A phenylalanine stands out near the start of the target chain, in a strand that it shares with a tyrosine and an aspartate. The target is a bacterial right-handed beta helix domain-containing protein, possibly just one domain of it, and the design is a 71-residue minibinder. Every structure and binding outcome here is a computational prediction, not a measured result.

Target sequence: MCLIEDCYFDNGDDCIAIKSGRNEDGRRIGIPSENIVIRRNEMRDGHGGVTIGSEISGGVKYVYAENNVMDSPNLDRALRIKTNSVRGGTIEHIYFKNNTVKSLKHEVVCIDMMYEEGDAGPHRPVVRHIEVEGLKSSGGRYGVKIAAYAHSPVTHFKMKDCVIDDVAYPLSLEHAAVSPAFEKVAINGEQINSLKSEKQSF

Starting binder: MPDDAPHIEIEPSSDSGDGPSYKVRIFPDRTEIELPNVKSPAEVSEDPDGTVHIRAERPNGRIVKIRIRLL

The predicted pose of the binder on its target:
Amino acid sequence: MCLIEDCYFDNGDDCIAIKSGRNEDGRRIGIPSENIVIRRNEMRDGHGGVTIGSEISGGVKYVYAENNVMDSPNLDRALRIKTNSVRGGTIEHIYFKNNTVKSLKHEVVCIDMMYEEGDAGPHRPVVRHIEVEGLKSSGGRYGVKIAAYAHSPVTHFKMKDCVIDDVAYPLSLEHAAVSPAFEKVAINGEQINSLKSEKQSF
Amino acid sequence: MPDDAPHIEIEPSSDSGDGPSYKVRIFPDRTEIELPNVKSPAEVSEDPDGTVHIRAERPNGRIVKIRIRLL
């Protein structure tokens, strides 16, 4: 178990990345990164919120990122999951709760299963049980962006009590979440209803 | 544990343009610190409770301050 709490990040270029090995080496070891708590941290500079991947071939489960303040002028993304079918791995039970983001440049929530090599390998990733609750964020290109596969959609994706403002595109959900759930989620002042997995742009 | 064991990295974003400045790798049983591009050796200390403190100055004058506690 790892606890990263009450940290003060005043760094120019860094992000927090969770990893569990790359490709065959990660699969051979076969040990997931698990039981990770990232809480009450203050990110006053840097590009990164919480990043999972892309070296997660061993899997990732039970990550709790909560009550963090992301006040970096250079922030790219608040929550990012990246993998592909060369990396594979099971990424599940990721909880992003009560985080505050002052501004960011790219995606507020990003799940990218087509990172780098894309669908070039035989190791279909599994991404499921991703929950975002109580998020307050402003700025960016996308509110929520999910880029998955028909053969490996993101499942059990939930957002609750979130307010996302000033994004260019509220949603981009490609093969996202067979049963996505949005409860009390406002993006650019508009309430978001629960959706089936399909691509949407506003 | 092997380098491909589960761990957390603090590393530069791909958008930085300046290349890697430092890397912190937090394993279940140890913390590894790479500081290849700093003005002077980083200050690293560990409290009796296992909290690791890292302070470094980057070439652009910015200060990196990191505090990590392992349970």

The starting design, which the model cannot place on the target with confidence, is the first running best.

The likely effect of I26W+L70W is that binding gets weaker. Aliphatic side chains in the binder's second and sixth strands become bulky indoles. Neither design docks reliably, so no contact explains the result, and comparisons between such designs deserve caution.

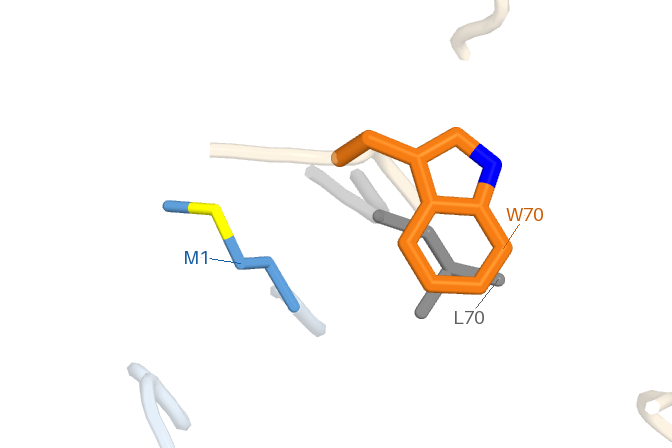
L70W near target Met1, with the old side chain in gray, the new one in orange and target residues in blue. In every panel, a dashed line is a polar contact in that particular model; the text counts only contacts that most of the models share.

Owing to P12R, the predicted complex weakens. A rigid proline in the binder's first strand gives way to a flexible, positively charged arginine. The placement is uncertain before and after, so the cause is unknown.

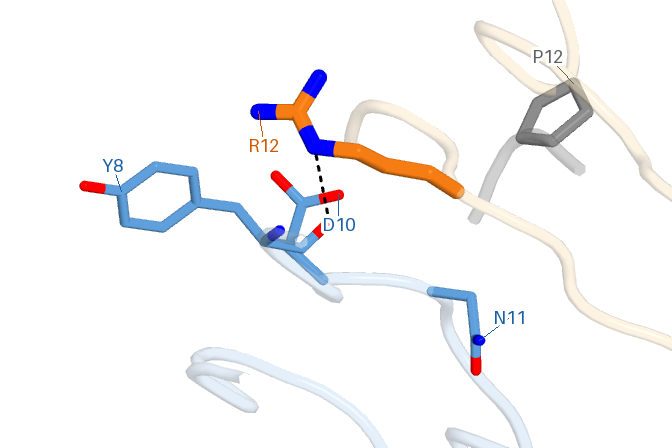
P12R with target Tyr8, Asp10 and Asn11.

S13G+D15L makes predicted binding weaker. The loop after the binder's first strand loses a hydroxyl and a negative charge, and gains flexibility and a hydrophobic side chain. There are still no dependable contacts to interpret.

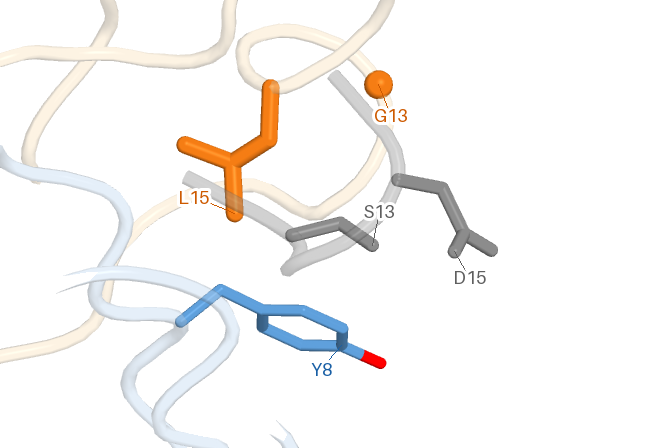
S13G+D15L with target Tyr8.

With E11L+R58Q+V64F+I66V, predicted affinity for the target worsens. This mutant removes charges from the binder's first and fifth strands and resizes two hydrophobic residues in the sixth. It finds no settled pose, and the substitutions cannot be judged separately.

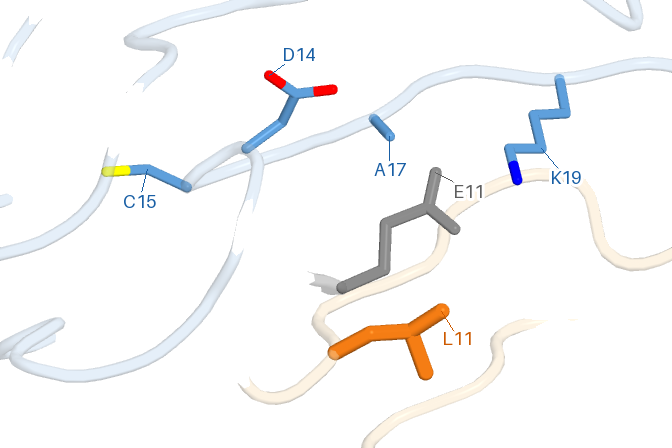
E11L with target Asp14, Cys15, Ala17 and Lys19.

Y22F appears detrimental to binding in the model. The binder's loop residue keeps its ring but loses the hydroxyl that can form hydrogen bonds. With both poses uncertain, the loss cannot be tied to a target partner.

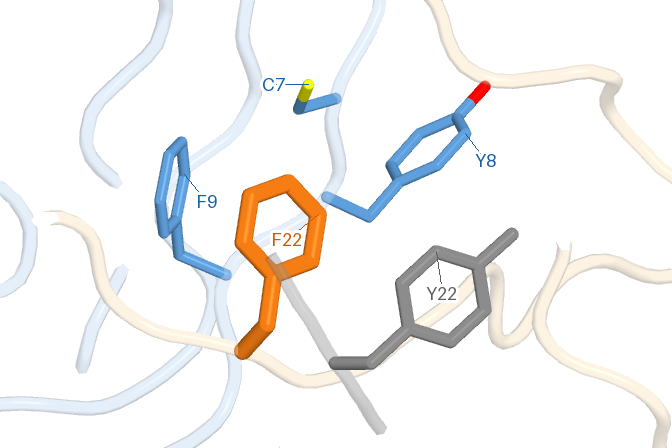
Y22F with target Cys7, Tyr8 and Phe9.

The likely effect of H7Y+S21V+I66A+R67Y is that binding gets weaker. Tyrosines enter the binder's first and sixth strands, a loop serine turns hydrophobic, and Ile66 shrinks to alanine. The model again offers no trustworthy interface to explain the outcome.

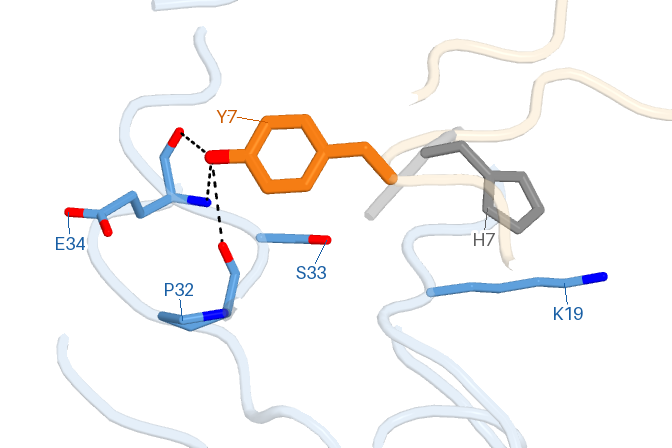
H7Y with target Lys19, Pro32, Ser33 and Glu34.

Owing to I10V+E11Q, the modelled complex weakens. Both are conservative changes in the binder's first strand, one trimming a carbon and the other neutralizing a charge. Docking stays unresolved, leaving the result unexplained.

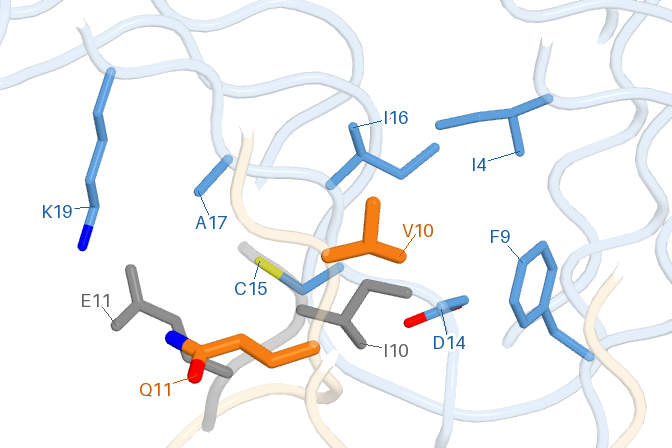
I10V+E11Q with target Ile4, Phe9, Asp14, Cys15, Ile16, Ala17 and Lys19.

R69G makes computed binding weaker. Glycine generally suits strands poorly and may loosen the binder's sixth, though there is no reliable pose against which to check that idea. The starting design remains the running best.

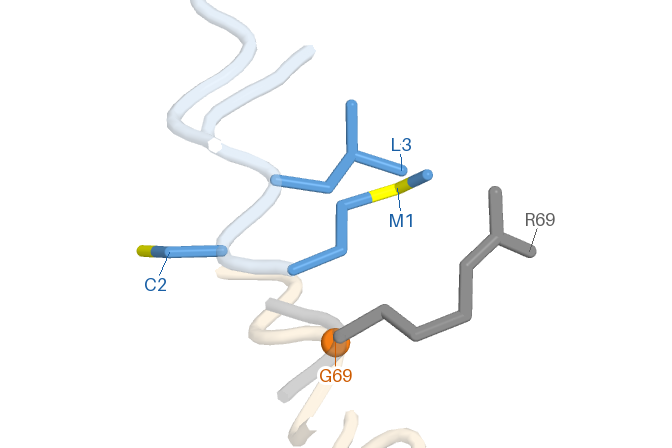
R69G with target Met1, Cys2 and Leu3.

With L70I, predicted affinity improves. The binder now has a credible pose, with Ile70 in its sixth strand resting against target Cys2. Isoleucine branches close to the backbone and favors strand geometry more than leucine does, so it may steady this end of the binder. The poorer result with Trp70 fits that reading, although that mutant carries a second substitution. L70I is carried forward.

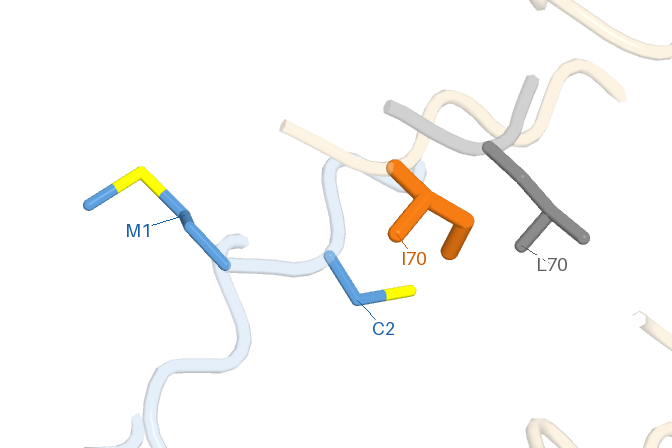
L70I with target Met1 and Cys2.

A5E+N60D appears severely detrimental to predicted binding. In the running best, binder Ala5 lies against Ile29 in a target helix, while binder Asn60, in a loop like Ala5, has no lasting contact. The mutant loses its defined pose. A carboxylate is a poor partner for isoleucine, and extra negative charge may be unwelcome near an acidic target, but neither substitution is tested alone.

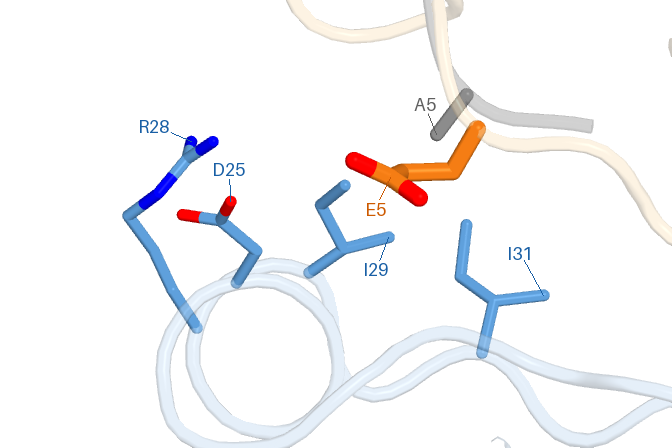
A5E with target Asp25, Arg28, Ile29 and Ile31.

The likely effect of E11W+I66A is that binding gets weaker. In the running best, binder Glu11 pairs its backbone with target Ala17 and both touches Lys19 and forms a hydrogen bond to it, while binder Ile66 lies against target Cys7. The mutant can no longer be placed with confidence. Tryptophan may crowd the strand pairing, or alanine may leave a gap in the hydrophobic contact.

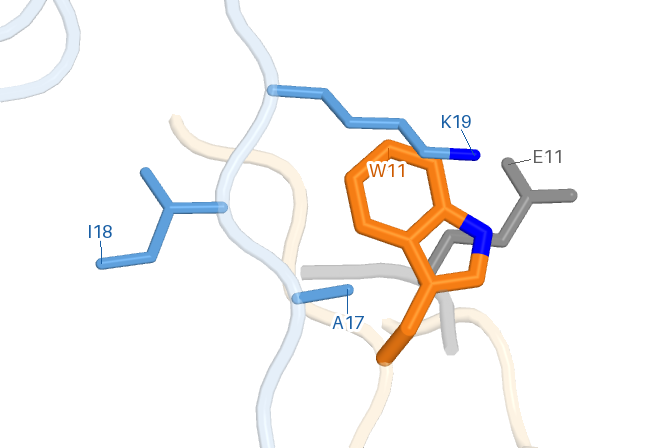
E11W with target Ala17, Ile18 and Lys19.

Owing to D3R+I8V+E11G+S14R, the predicted complex strengthens. The binder's first strand slides two residues along the target. Backbone pairing at position 11 moves from target Ala17 to Cys15, binder Glu9 moves from Lys19 to Ala17, and binder His7 takes over Lys19 and touches Ser33. Binder Val8 keeps the contact that isoleucine had with target Ile36 and adds Ile4.

In the binder's loops, Arg14 stays against target Asp13, as serine did, and reaches His47 with a hydrogen bond. Arg3 only grazes target Ile29, which Ala5 no longer touches. The new register may fit better, and added positive charge plausibly suits the acidic surface, but no single substitution can take the credit. All four are carried forward.

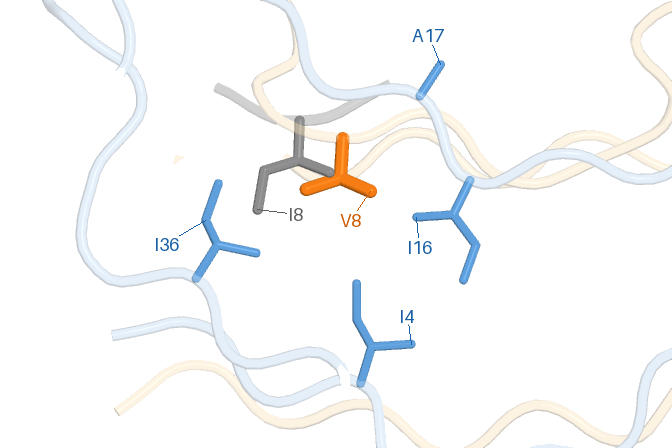
I8V with target Ile4, Ile16, Ala17 and Ile36.

S13L makes predicted binding essentially no different. This binder loop position keeps its backbone pairing with target Asp13. The serine's additional hydrogen bond to Asp13 gives way to one involving backbone, and leucine lies against Asp13 and Cys15. The main chain seems to matter more here than the side chain, and Ser13 stays.

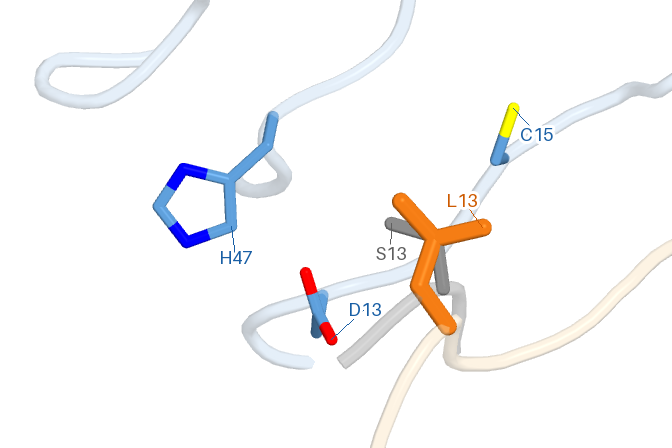
S13L with target Asp13, Cys15 and His47.

With I26T+I63T, computed affinity improves. In the binder's second strand, Thr26 still touches target Cys2 but gives up Ile4. In the sixth, Thr63 keeps the backbone pairing with target Asp10 but loses Tyr8. These lost contacts do not explain a gain. Threonine retains isoleucine's strand-friendly branching while being smaller and more polar, which might help at either position. The pair joins the running best.

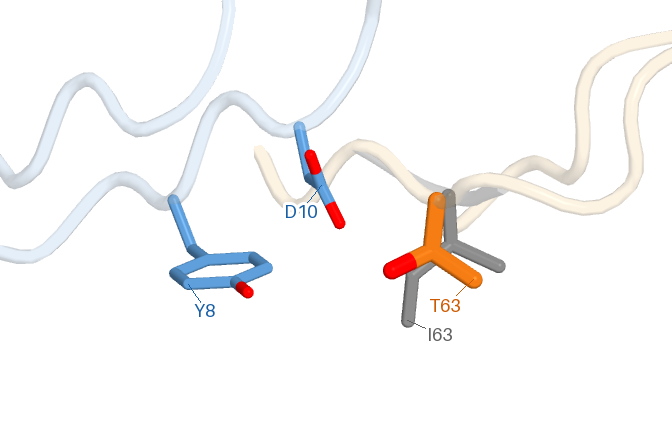
I63T with target Tyr8 and Asp10.

P28R appears strongly detrimental to modelled binding. Pro28, in the loop after the binder's second strand, has no persistent target contact, and arginine merely brushes target Ile31. Elsewhere, binder Arg14 loses its contact with target Asp13. These small changes hardly account for so large a drop, and the proline may be needed to hold the loop's shape.

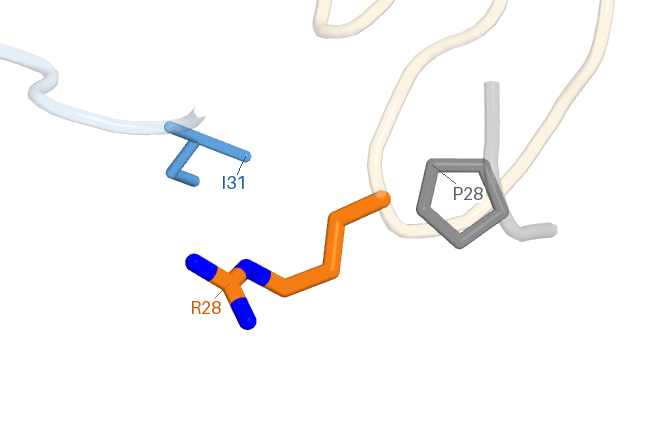
P28R with target Ile31.

The likely effect of L71F is that binding gets neither stronger nor weaker. The binder's last residue keeps its backbone pairing and side-chain contact with target Met1 but loses Leu3, while binder Ile70 regains a contact with Cys2. Farther away, binder Arg14 slips off target Asp13, Tyr22 off Asn11, and Arg62 loses its salt bridge to Asp45. The terminus seems to tolerate either hydrophobic side chain, and Leu71 stays.

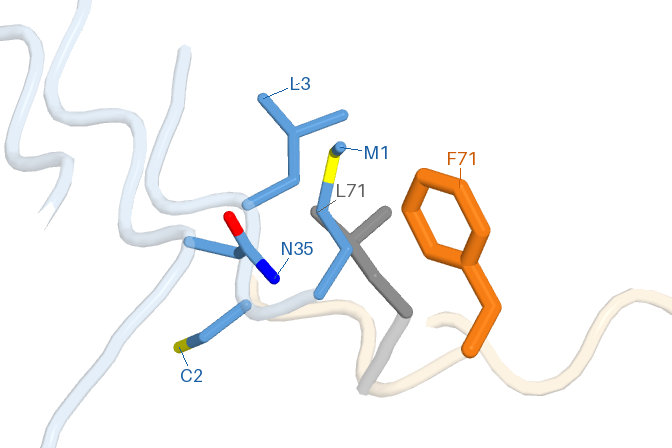
L71F with target Met1, Cys2, Leu3 and Asn35.

Owing to R14M+R58E+R69H+L71M, the predicted complex weakens sharply. In the running best, binder Arg14 touches target Asp13, hydrogen-bonds to His47 and forms a salt bridge with Asp76, while Arg58 in the fifth strand hydrogen-bonds to target Asn11. Binder Arg69 and Leu71 pair their backbones with target Leu3 and Met1. The mutant has no dependable pose. Removing three arginines and adding a glutamate probably spoils the charge match with the target, though the blame cannot be divided.

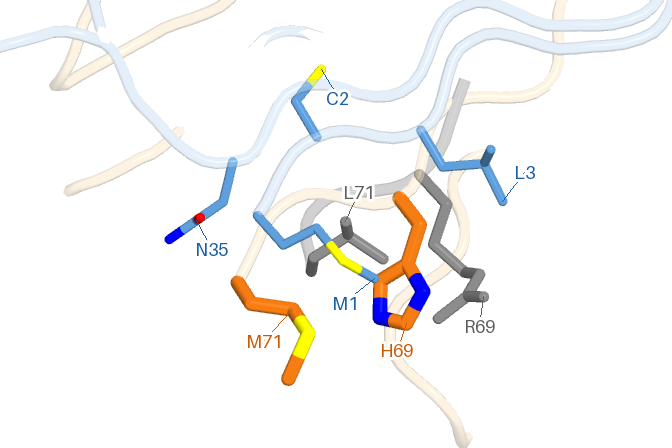
R69H+L71M with target Met1, Cys2, Leu3 and Asn35.

P12G+I66Y+I68D+L71F makes predicted binding much weaker. In the sixth strand of the running best, Ile66 rests against target Cys7 and Phe9, and Ile68 against Cys2 and Ile4. Tyr66 now only skims Phe9, and Asp68 only skims Cys7. Binder Phe71 touches target Met1 and Leu3 but lacks the backbone pairing.

Binder Gly12 pairs with the target Asp13 backbone in place of Ser13, and Arg14 loses its close fit against Asp13 and His47. New links from binder Asp4 to target Gly21 and from Arg69 to Glu5 do not compensate. L71F is neutral alone, so suspicion falls on the other substitutions, particularly a carboxylate placed on a hydrophobic patch.

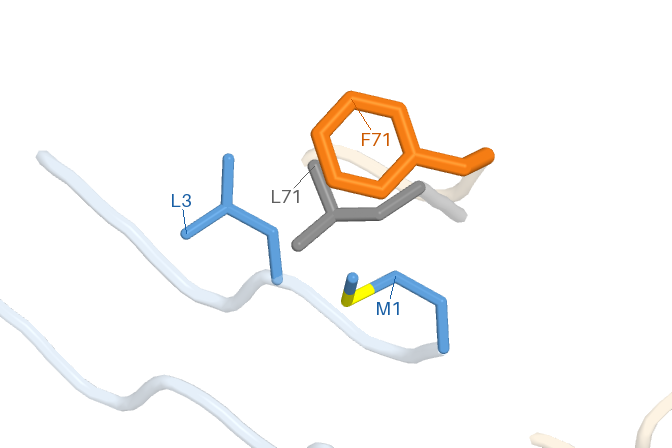
L71F with target Met1 and Leu3.

The best design overall carries D3R+I8V+E11G+S14R+I26T+I63T+L70I. It has a confident modelled interface and is predicted to bind far better than the start.

Final binder: MPRDAPHVEIGPSRDSGDGPSYKVRTFPDRTEIELPNVKSPAEVSEDPDGTVHIRAERPNGRTVKIRIRIL

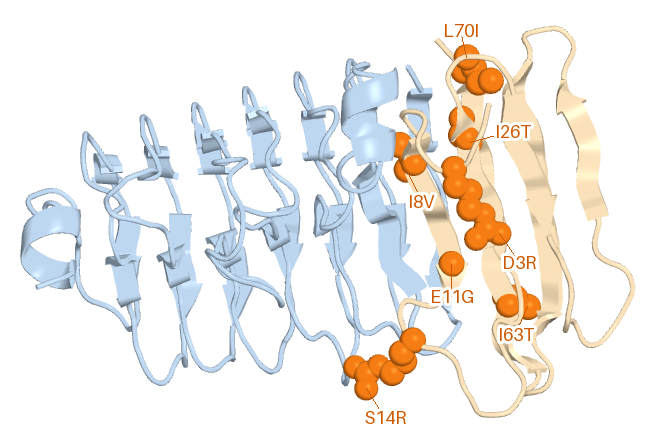
The final complex, with the target in pale blue, the binder in pale orange and side chains that differ from the start as orange spheres.

The predictions favor a binder that pairs a strand with each of two target segments. Binder His7, Glu9, Gly11 and Ser13 bond backbone to backbone with target Lys19, Ala17, Cys15 and Asp13. Binder Thr63, Lys65, Arg67, Arg69 and Leu71 do the same with target Asp10, Tyr8, Glu5, Leu3 and Met1. These positions chiefly need to preserve that geometry. Isoleucine is preferred to leucine at 70, perhaps for its effect on the strand, since it has no steady contact in the final model.

Between the pairings, the models favor compact, branched hydrophobic side chains. Binder Val8, Ile10, Val64, Ile66 and Ile68 together cover target Cys2, Ile4, Cys7, Phe9, Ile16 and Ile36, with Thr26 alongside Cys2. Around them, polar and mostly positive side chains suit the target: binder Arg14 meets His47 and Asp76, Arg58 meets Asn11, Arg62 meets Asp10 and Asp45, and Arg67 meets Glu5. Binder Tyr22 hydrogen-bonds to target Asp14, and Glu9 forms a salt bridge with Lys19.

Leucine at binder position 13 and phenylalanine at 71 are tolerated without a predicted gain. The predictions argue against replacing Pro28 with arginine and, on the less direct evidence of combined substitutions, against shrinking or enlarging Ile66, putting a charge at 68, adding acidic loop residues or stripping away the interface arginines.